The starting design is an antibody Fv set against a bacterial winged helix DNA-binding domain-containing protein.

Target: MIHERIRLGIVSALAVNDSLSFNDLKRLMKTTDGNLSVHARKLEEADYITCTKSFEGRTPRTEYRLTAPGRRALERYLNHMESLIQATRG

Starting design: VH: EVQLVESGGGLVQPGGSLRLSCAASEFTISDYDMSWVRQAPGKGLEWVSVIHLRGNTYYADSVKGRFTISRDSSKNTLYLQMNSLRAEDTAVYYCARELDDYPGWYWGQGTLVTVSS VL: DIQMTQPPSPLFASVGDRVTITCRASQSISDELAWYQQKPGKAPKLLIYKATSLESGVPSRFSGSGSETEFTLTISSLQPDDFATYYCQQGWIVPYTFGQGTKVEIK

Numbering runs sequentially along each chain. The heavy chain lies along a target helix, meeting Arg71, Arg72, Glu75 and Glu82, and also reaches the backbone of target Ala15. The light chain covers the start of that helix and the nearby Asp47 and Arg65. All structures and binding outcomes here are computed predictions, not measurements.

## Design 1: Asp33Glu and Pro103Gln

Heavy-chain Asp33 forms a salt bridge with target Arg71 and sits near the like-charged Glu75, while heavy-chain Pro103 has no steady contact. We can expect Asp33Glu with Pro103Gln to make binding neither stronger nor weaker.

Glu33 keeps the same charge and neighbors, and Gln103 finds no partner, which may explain the tie. Heavy-chain Glu98 loses its bridge to Arg71. The starting design remains the baseline.

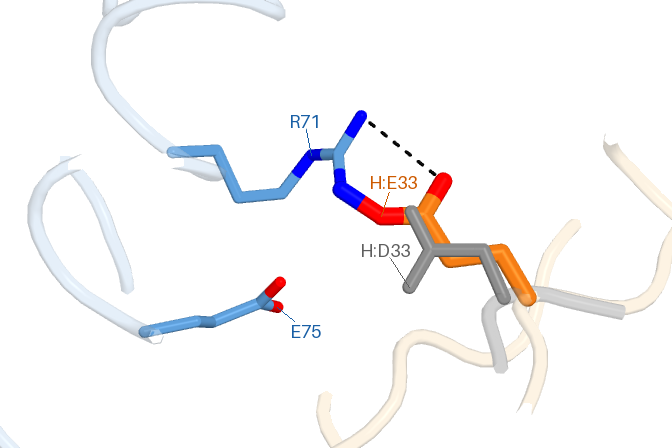
Heavy-chain Asp33Glu beside target Arg71 and Glu75, with the old side chain gray, the new one orange and target residues blue. Only one of the repeated predictions is pictured each time, with dashes for its possible hydrogen bonds; a bond that most other predictions lack is treated as absent in the text.

## Design 2: Tyr58Arg and Gly91Leu

Heavy-chain Tyr58 hydrogen-bonds to the backbone of target Ala15, and light-chain Gly91 grazes target Ala68. With Tyr58Arg and Gly91Leu, predicted recognition is far poorer than in the baseline.

No reliable pose emerges. Losing the tyrosine ring or crowding the space at the glycine could each be responsible.

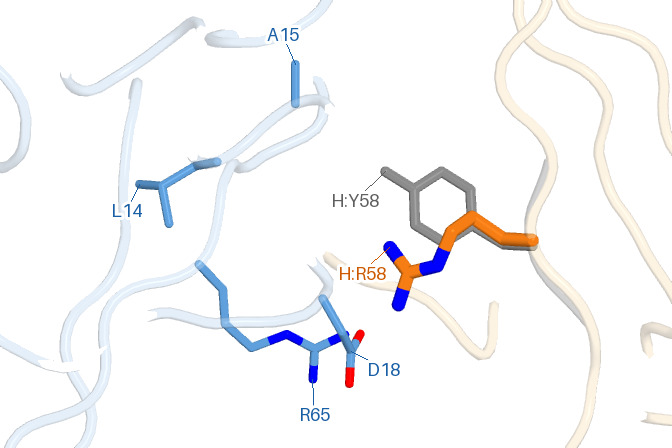
Heavy-chain Tyr58Arg, overlaid on the earlier pose, near target Ala15, Asp18 and Arg65.

## Design 3: His52Glu

Heavy-chain His52, in CDR-H2, rests against target Arg71 and hydrogen-bonds to it. If His52Glu is made, binding is likely to be much poorer.

The model cannot place this variant with confidence. An acid seems a natural partner for arginine, but the ring it replaces may matter more.

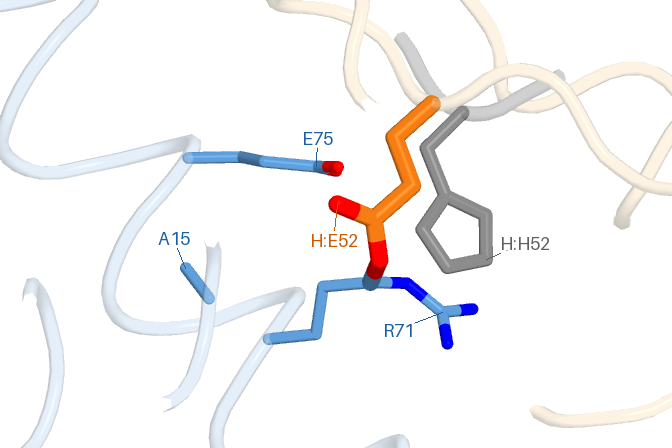
Heavy-chain His52Glu near target Ala15, Arg71 and Glu75.

## Design 4: His52Trp and Trp92Gln

Heavy-chain His52, the partner of target Arg71, becomes tryptophan, and light-chain Trp92 becomes glutamine. Trp92 lies against target Asp47, Thr50, Thr67 and Pro69, with a backbone hydrogen bond to Ala68. The predicted verdict is a loss.

The pose is uncertain. Giving up the broad surface of Trp92 is a plausible cause, though the bulkier ring at position 52 could also contribute.

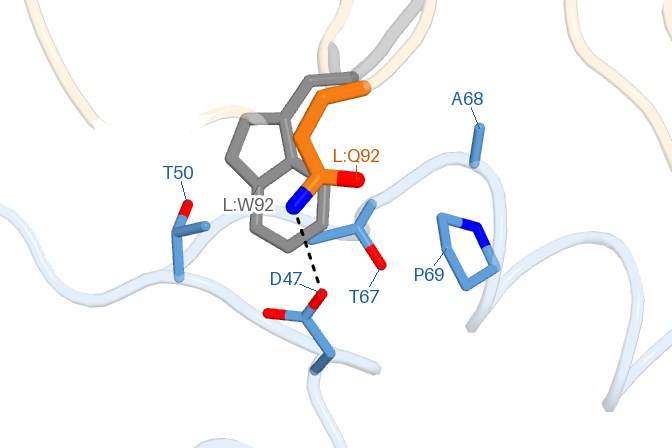
Light-chain Trp92Gln among target Asp47, Thr50, Thr67, Ala68 and Pro69.

## Design 5: Tyr96Arg

Light-chain Tyr96, in CDR-L3, only brushes target Arg71. After Tyr96Arg, predicted affinity stands far below the baseline's.

There is no dependable pose to inspect, but a positive charge beside Arg71 would probably be repelled.

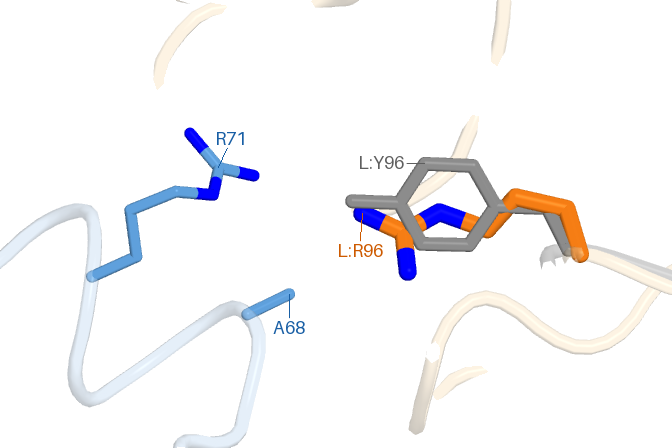
Light-chain Tyr96Arg, overlaid on the earlier pose, near target Ala68 and Arg71.

## Design 6: His52Tyr

Heavy-chain His52, with its packing and hydrogen bond to target Arg71, now becomes tyrosine. There is reason to expect that this makes binding stronger.

Tyr52 keeps the packing without the hydrogen bond. Heavy-chain Arg54 gains a salt bridge to target Glu75, and heavy-chain Tyr58 settles against target Asp18. Heavy-chain Asp33 and Glu98 lose their bridges to Arg71, although Asp33 also escapes Glu75. A tyrosine face may suit arginine's flat, charged end especially well. This design becomes the baseline.

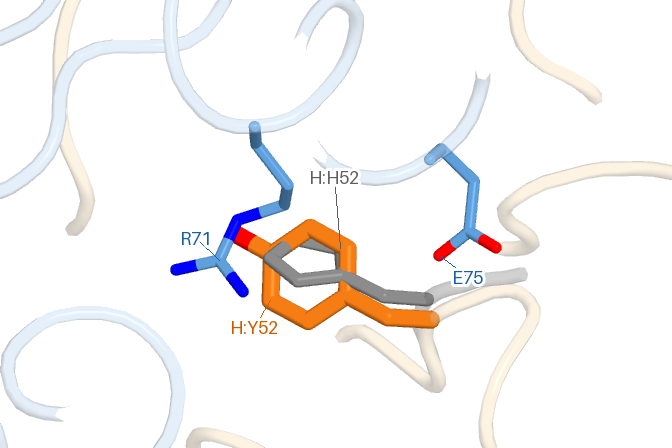
Heavy-chain His52Tyr beside target Arg71 and Glu75.

## Design 7: Ser30Asp

Light-chain Ser30, in CDR-L1, hydrogen-bonds to target Asp47. In the Ser30Asp variant, modelled recognition falls far short of the baseline.

No convincing pose is found. The substitution replaces a hydrogen-bond donor with an acid facing another acid, so repulsion is the likely reason.

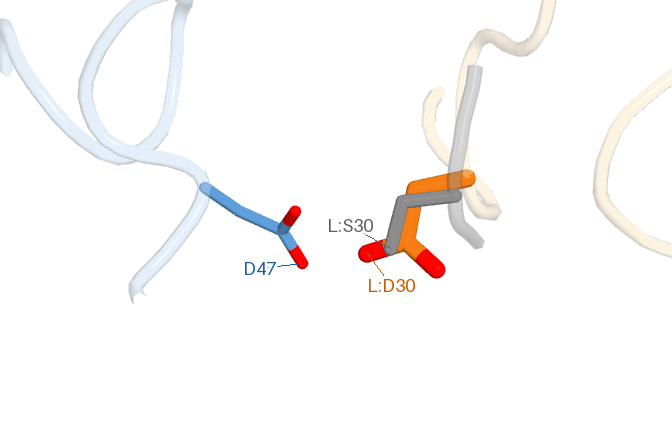
Light-chain Ser30Asp beside target Asp47.

## Design 8: Tyr58Ile

Heavy-chain Tyr58 now both bonds to the backbone of target Ala15 and leans on Asp18. With Tyr58Ile, binding is likely to be much poorer.

The complex has no trustworthy pose. Isoleucine lacks tyrosine's reach, ring and hydroxyl, any of which could matter.

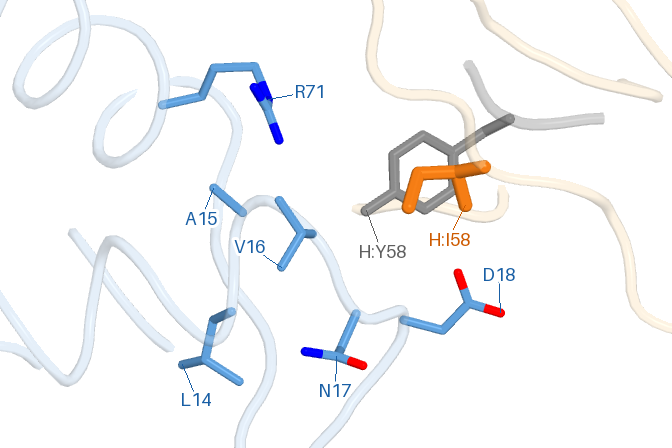
Heavy-chain Tyr58Ile near target Leu14 through Asp18 and Arg71.

## Design 9: Tyr58Leu

The same heavy-chain tyrosine, contacting target Ala15 and Asp18, becomes leucine. The computed verdict is a large loss.

Again the placement is unresolved. Two differently branched side chains fare alike, suggesting that hydrophobic bulk alone cannot replace this tyrosine.

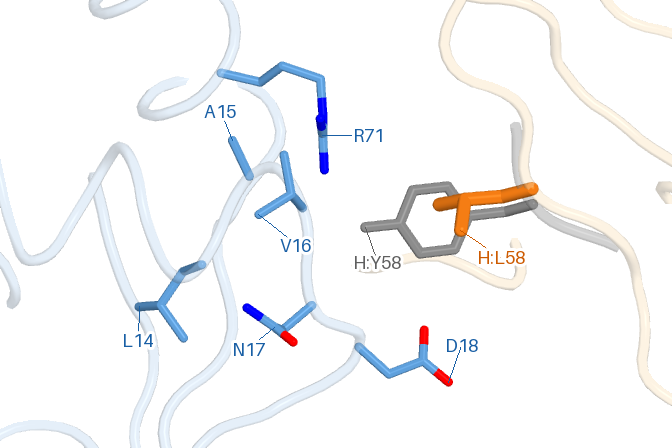
Heavy-chain Tyr58Leu, overlaid on the earlier pose, near target Leu14 through Asp18 and Arg71.

## Design 10: Leu53Arg

Heavy-chain Leu53 sits against target Glu75. After Leu53Arg, predicted affinity stands above the baseline's.

Arg53 touches the same residue without a defined salt bridge. Its long stem can preserve the packing, and its charge probably suits this acidic stretch of helix. Arg53 joins Tyr52 in the baseline.

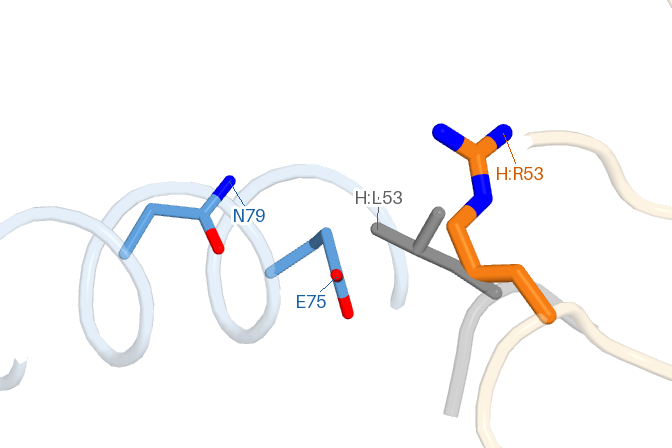
Heavy-chain Leu53Arg beside target Glu75 and Asn79.

## Design 11: Asn56Gly and Tyr102Arg

Heavy-chain Asn56 hydrogen-bonds to the backbone of target Ala15, and heavy-chain Tyr102 just grazes target Arg72. Together, Asn56Gly and Tyr102Arg are expected to strengthen binding.

Gly56 has no steady contact, and Arg102 still only grazes Arg72. Heavy-chain Asp101 loses a backbone hydrogen bond to Arg72, and light-chain Ile93 leaves target Thr67. The contacts do not explain the gain, and neither substitution can claim it alone. Both enter the baseline.

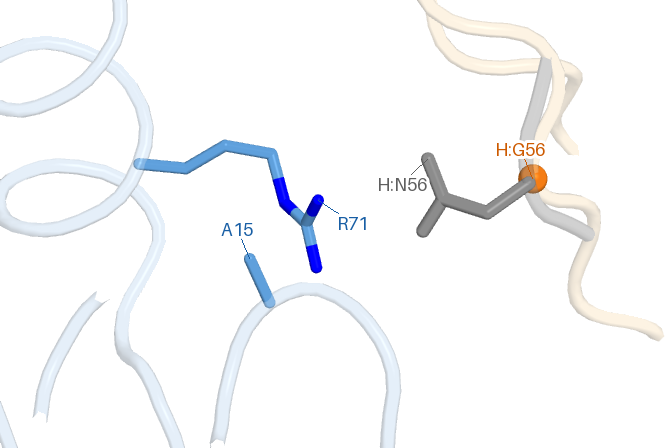
Heavy-chain Asn56Gly near target Ala15 and Arg71.

## Design 12: Tyr52Glu and Gly56Ile

Heavy-chain Tyr52 lies against target Arg71, while heavy-chain Gly56 has no lasting contact. With Tyr52Glu and Gly56Ile, predicted recognition is far poorer than in the baseline.

Glu52 keeps the packing and adds a salt bridge to Arg71. Ile56 skims target Ala15 and Val16, and light-chain Ile93 regains Thr67. These additions apparently cannot offset losing the ring, the glycine or both.

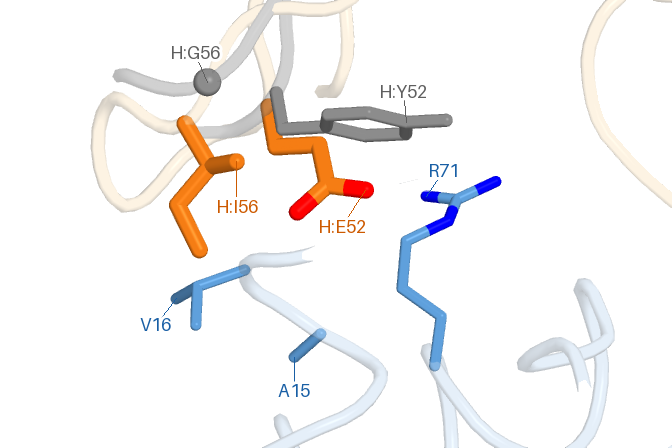
Heavy-chain Tyr52Glu and Gly56Ile near target Ala15, Val16 and Arg71.

## Design 13: Tyr52Glu

Here Tyr52Glu alone replaces the heavy-chain ring resting on target Arg71. Binding is likely to be much poorer.

Glu52 again touches Arg71 and forms the salt bridge. Heavy-chain Tyr58 shifts from target Asp18 to hydrogen-bond with Arg71 and the Ala15 backbone. Tyr52Glu is thus enough for a large predicted loss, perhaps because an exposed salt bridge repays little of the cost of shedding water.

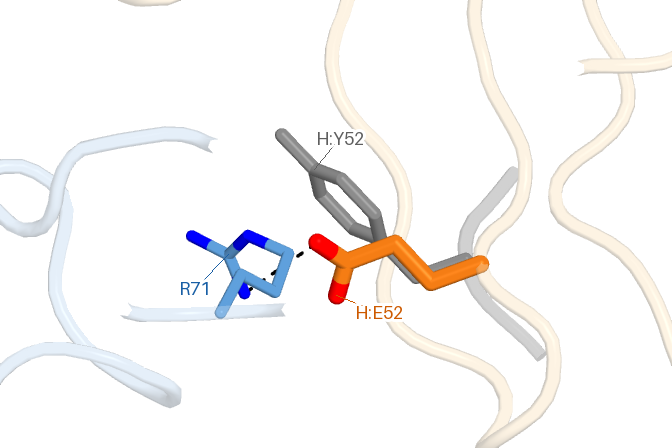
Heavy-chain Tyr52Glu beside target Arg71.

## Design 14: Tyr52Gln

Heavy-chain Tyr52, still against target Arg71, becomes the uncharged glutamine. The modelled verdict is a large loss.

Gln52 contacts and hydrogen-bonds to Arg71. Light-chain Ile93 regains target Thr67, while heavy-chain Tyr58 loses Asp18. Since amide and acid both fare badly, the missing ring looks like the common cause.

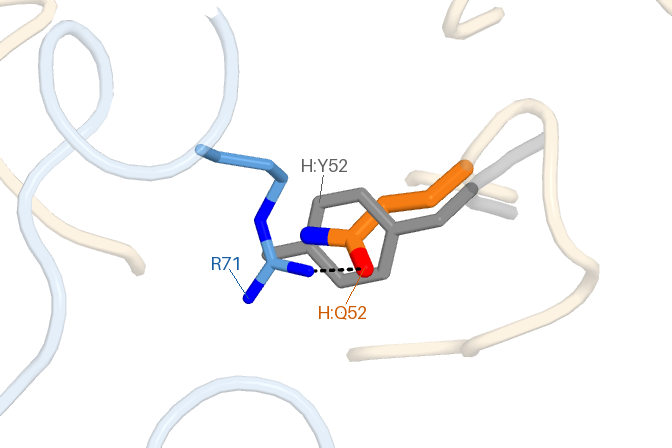
Heavy-chain Tyr52Gln beside target Arg71.

## Design 15: Arg53Tyr and Asp100Glu

Heavy-chain Arg53 rests on target Glu75, and heavy-chain Asp100 has no steady partner. After Arg53Tyr and Asp100Glu, predicted affinity stands far below the baseline's.

No pose is well supported. Swapping a flexible positive side chain for a rigid ring beside Glu75 is the likelier cause, but the two effects are not separated.

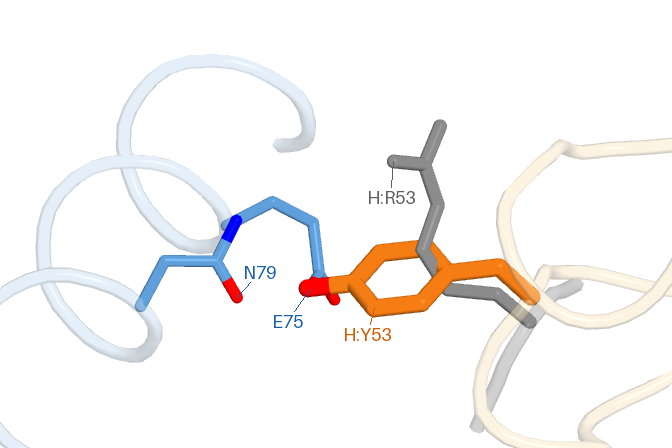
Heavy-chain Arg53Tyr, overlaid on the earlier pose, near target Glu75 and Asn79.

## Design 16: Asp100Gln

Heavy-chain Asp100, in CDR-H3, makes no consistent target contact. We can expect Asp100Gln to leave binding about where it is.

Gln100 also stays clear of the target, so this charge seems dispensable. The baseline is unchanged.

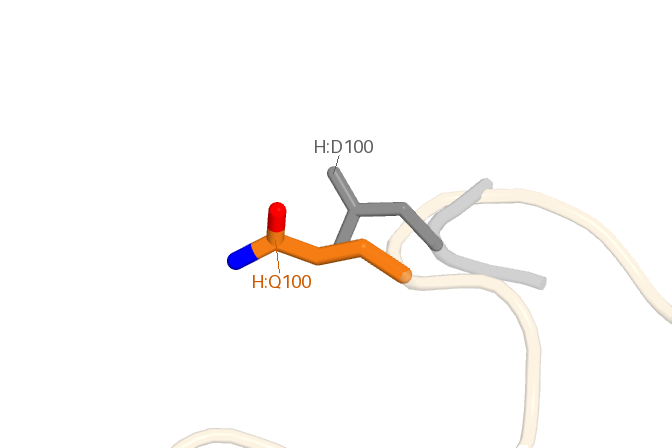
Close-up of heavy-chain Asp100Gln, with no target residue near enough to draw.

## What the target wants

Design 11 is the best overall, carrying heavy-chain His52Tyr, Leu53Arg, Asn56Gly and Tyr102Arg. It is predicted to bind far better than the start, with moderate confidence in its interface.

Final design: VH: EVQLVESGGGLVQPGGSLRLSCAASEFTISDYDMSWVRQAPGKGLEWVSVIYRRGGTYYADSVKGRFTISRDSSKNTLYLQMNSLRAEDTAVYYCARELDDRPGWYWGQGTLVTVSS VL: DIQMTQPPSPLFASVGDRVTITCRASQSISDELAWYQQKPGKAPKLLIYKATSLESGVPSRFSGSGSETEFTLTISSLQPDDFATYYCQQGWIVPYTFGQGTKVEIK

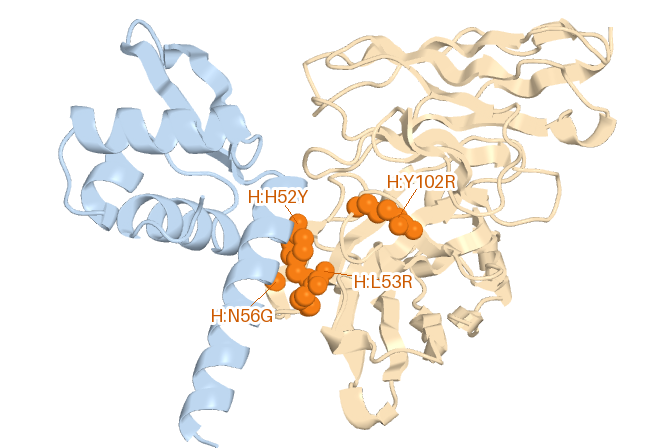
The final complex, with the target pale blue, the binder pale orange and side chains that differ from the start as orange spheres.

On the heavy chain, the predictions favor tyrosine at 52 against target Arg71, tyrosine at 58 against Asp18, and arginine at 53 beside Glu75. Heavy-chain Arg54, never varied, bridges target Glu75 and Glu82. Gly56 and Arg102 are favored only as a pair, while heavy-chain 100 tolerates glutamine.

On the light chain, the favored design keeps Ser30 as a hydrogen-bond partner for target Asp47 and Trp92 spread over Asp47, Thr50, Thr67 and Pro69. Light-chain Glu32 bridges target Arg72, and Ile93 and Val94 meet Arg65, though these three are untested.

The predictions disfavor an acid facing target Asp47, a light-chain arginine beside Arg71, and aliphatic replacements for heavy-chain Tyr58. They also disfavor trading the ring at heavy-chain 52 for glutamate or glutamine, even when the trade adds a salt bridge or hydrogen bond.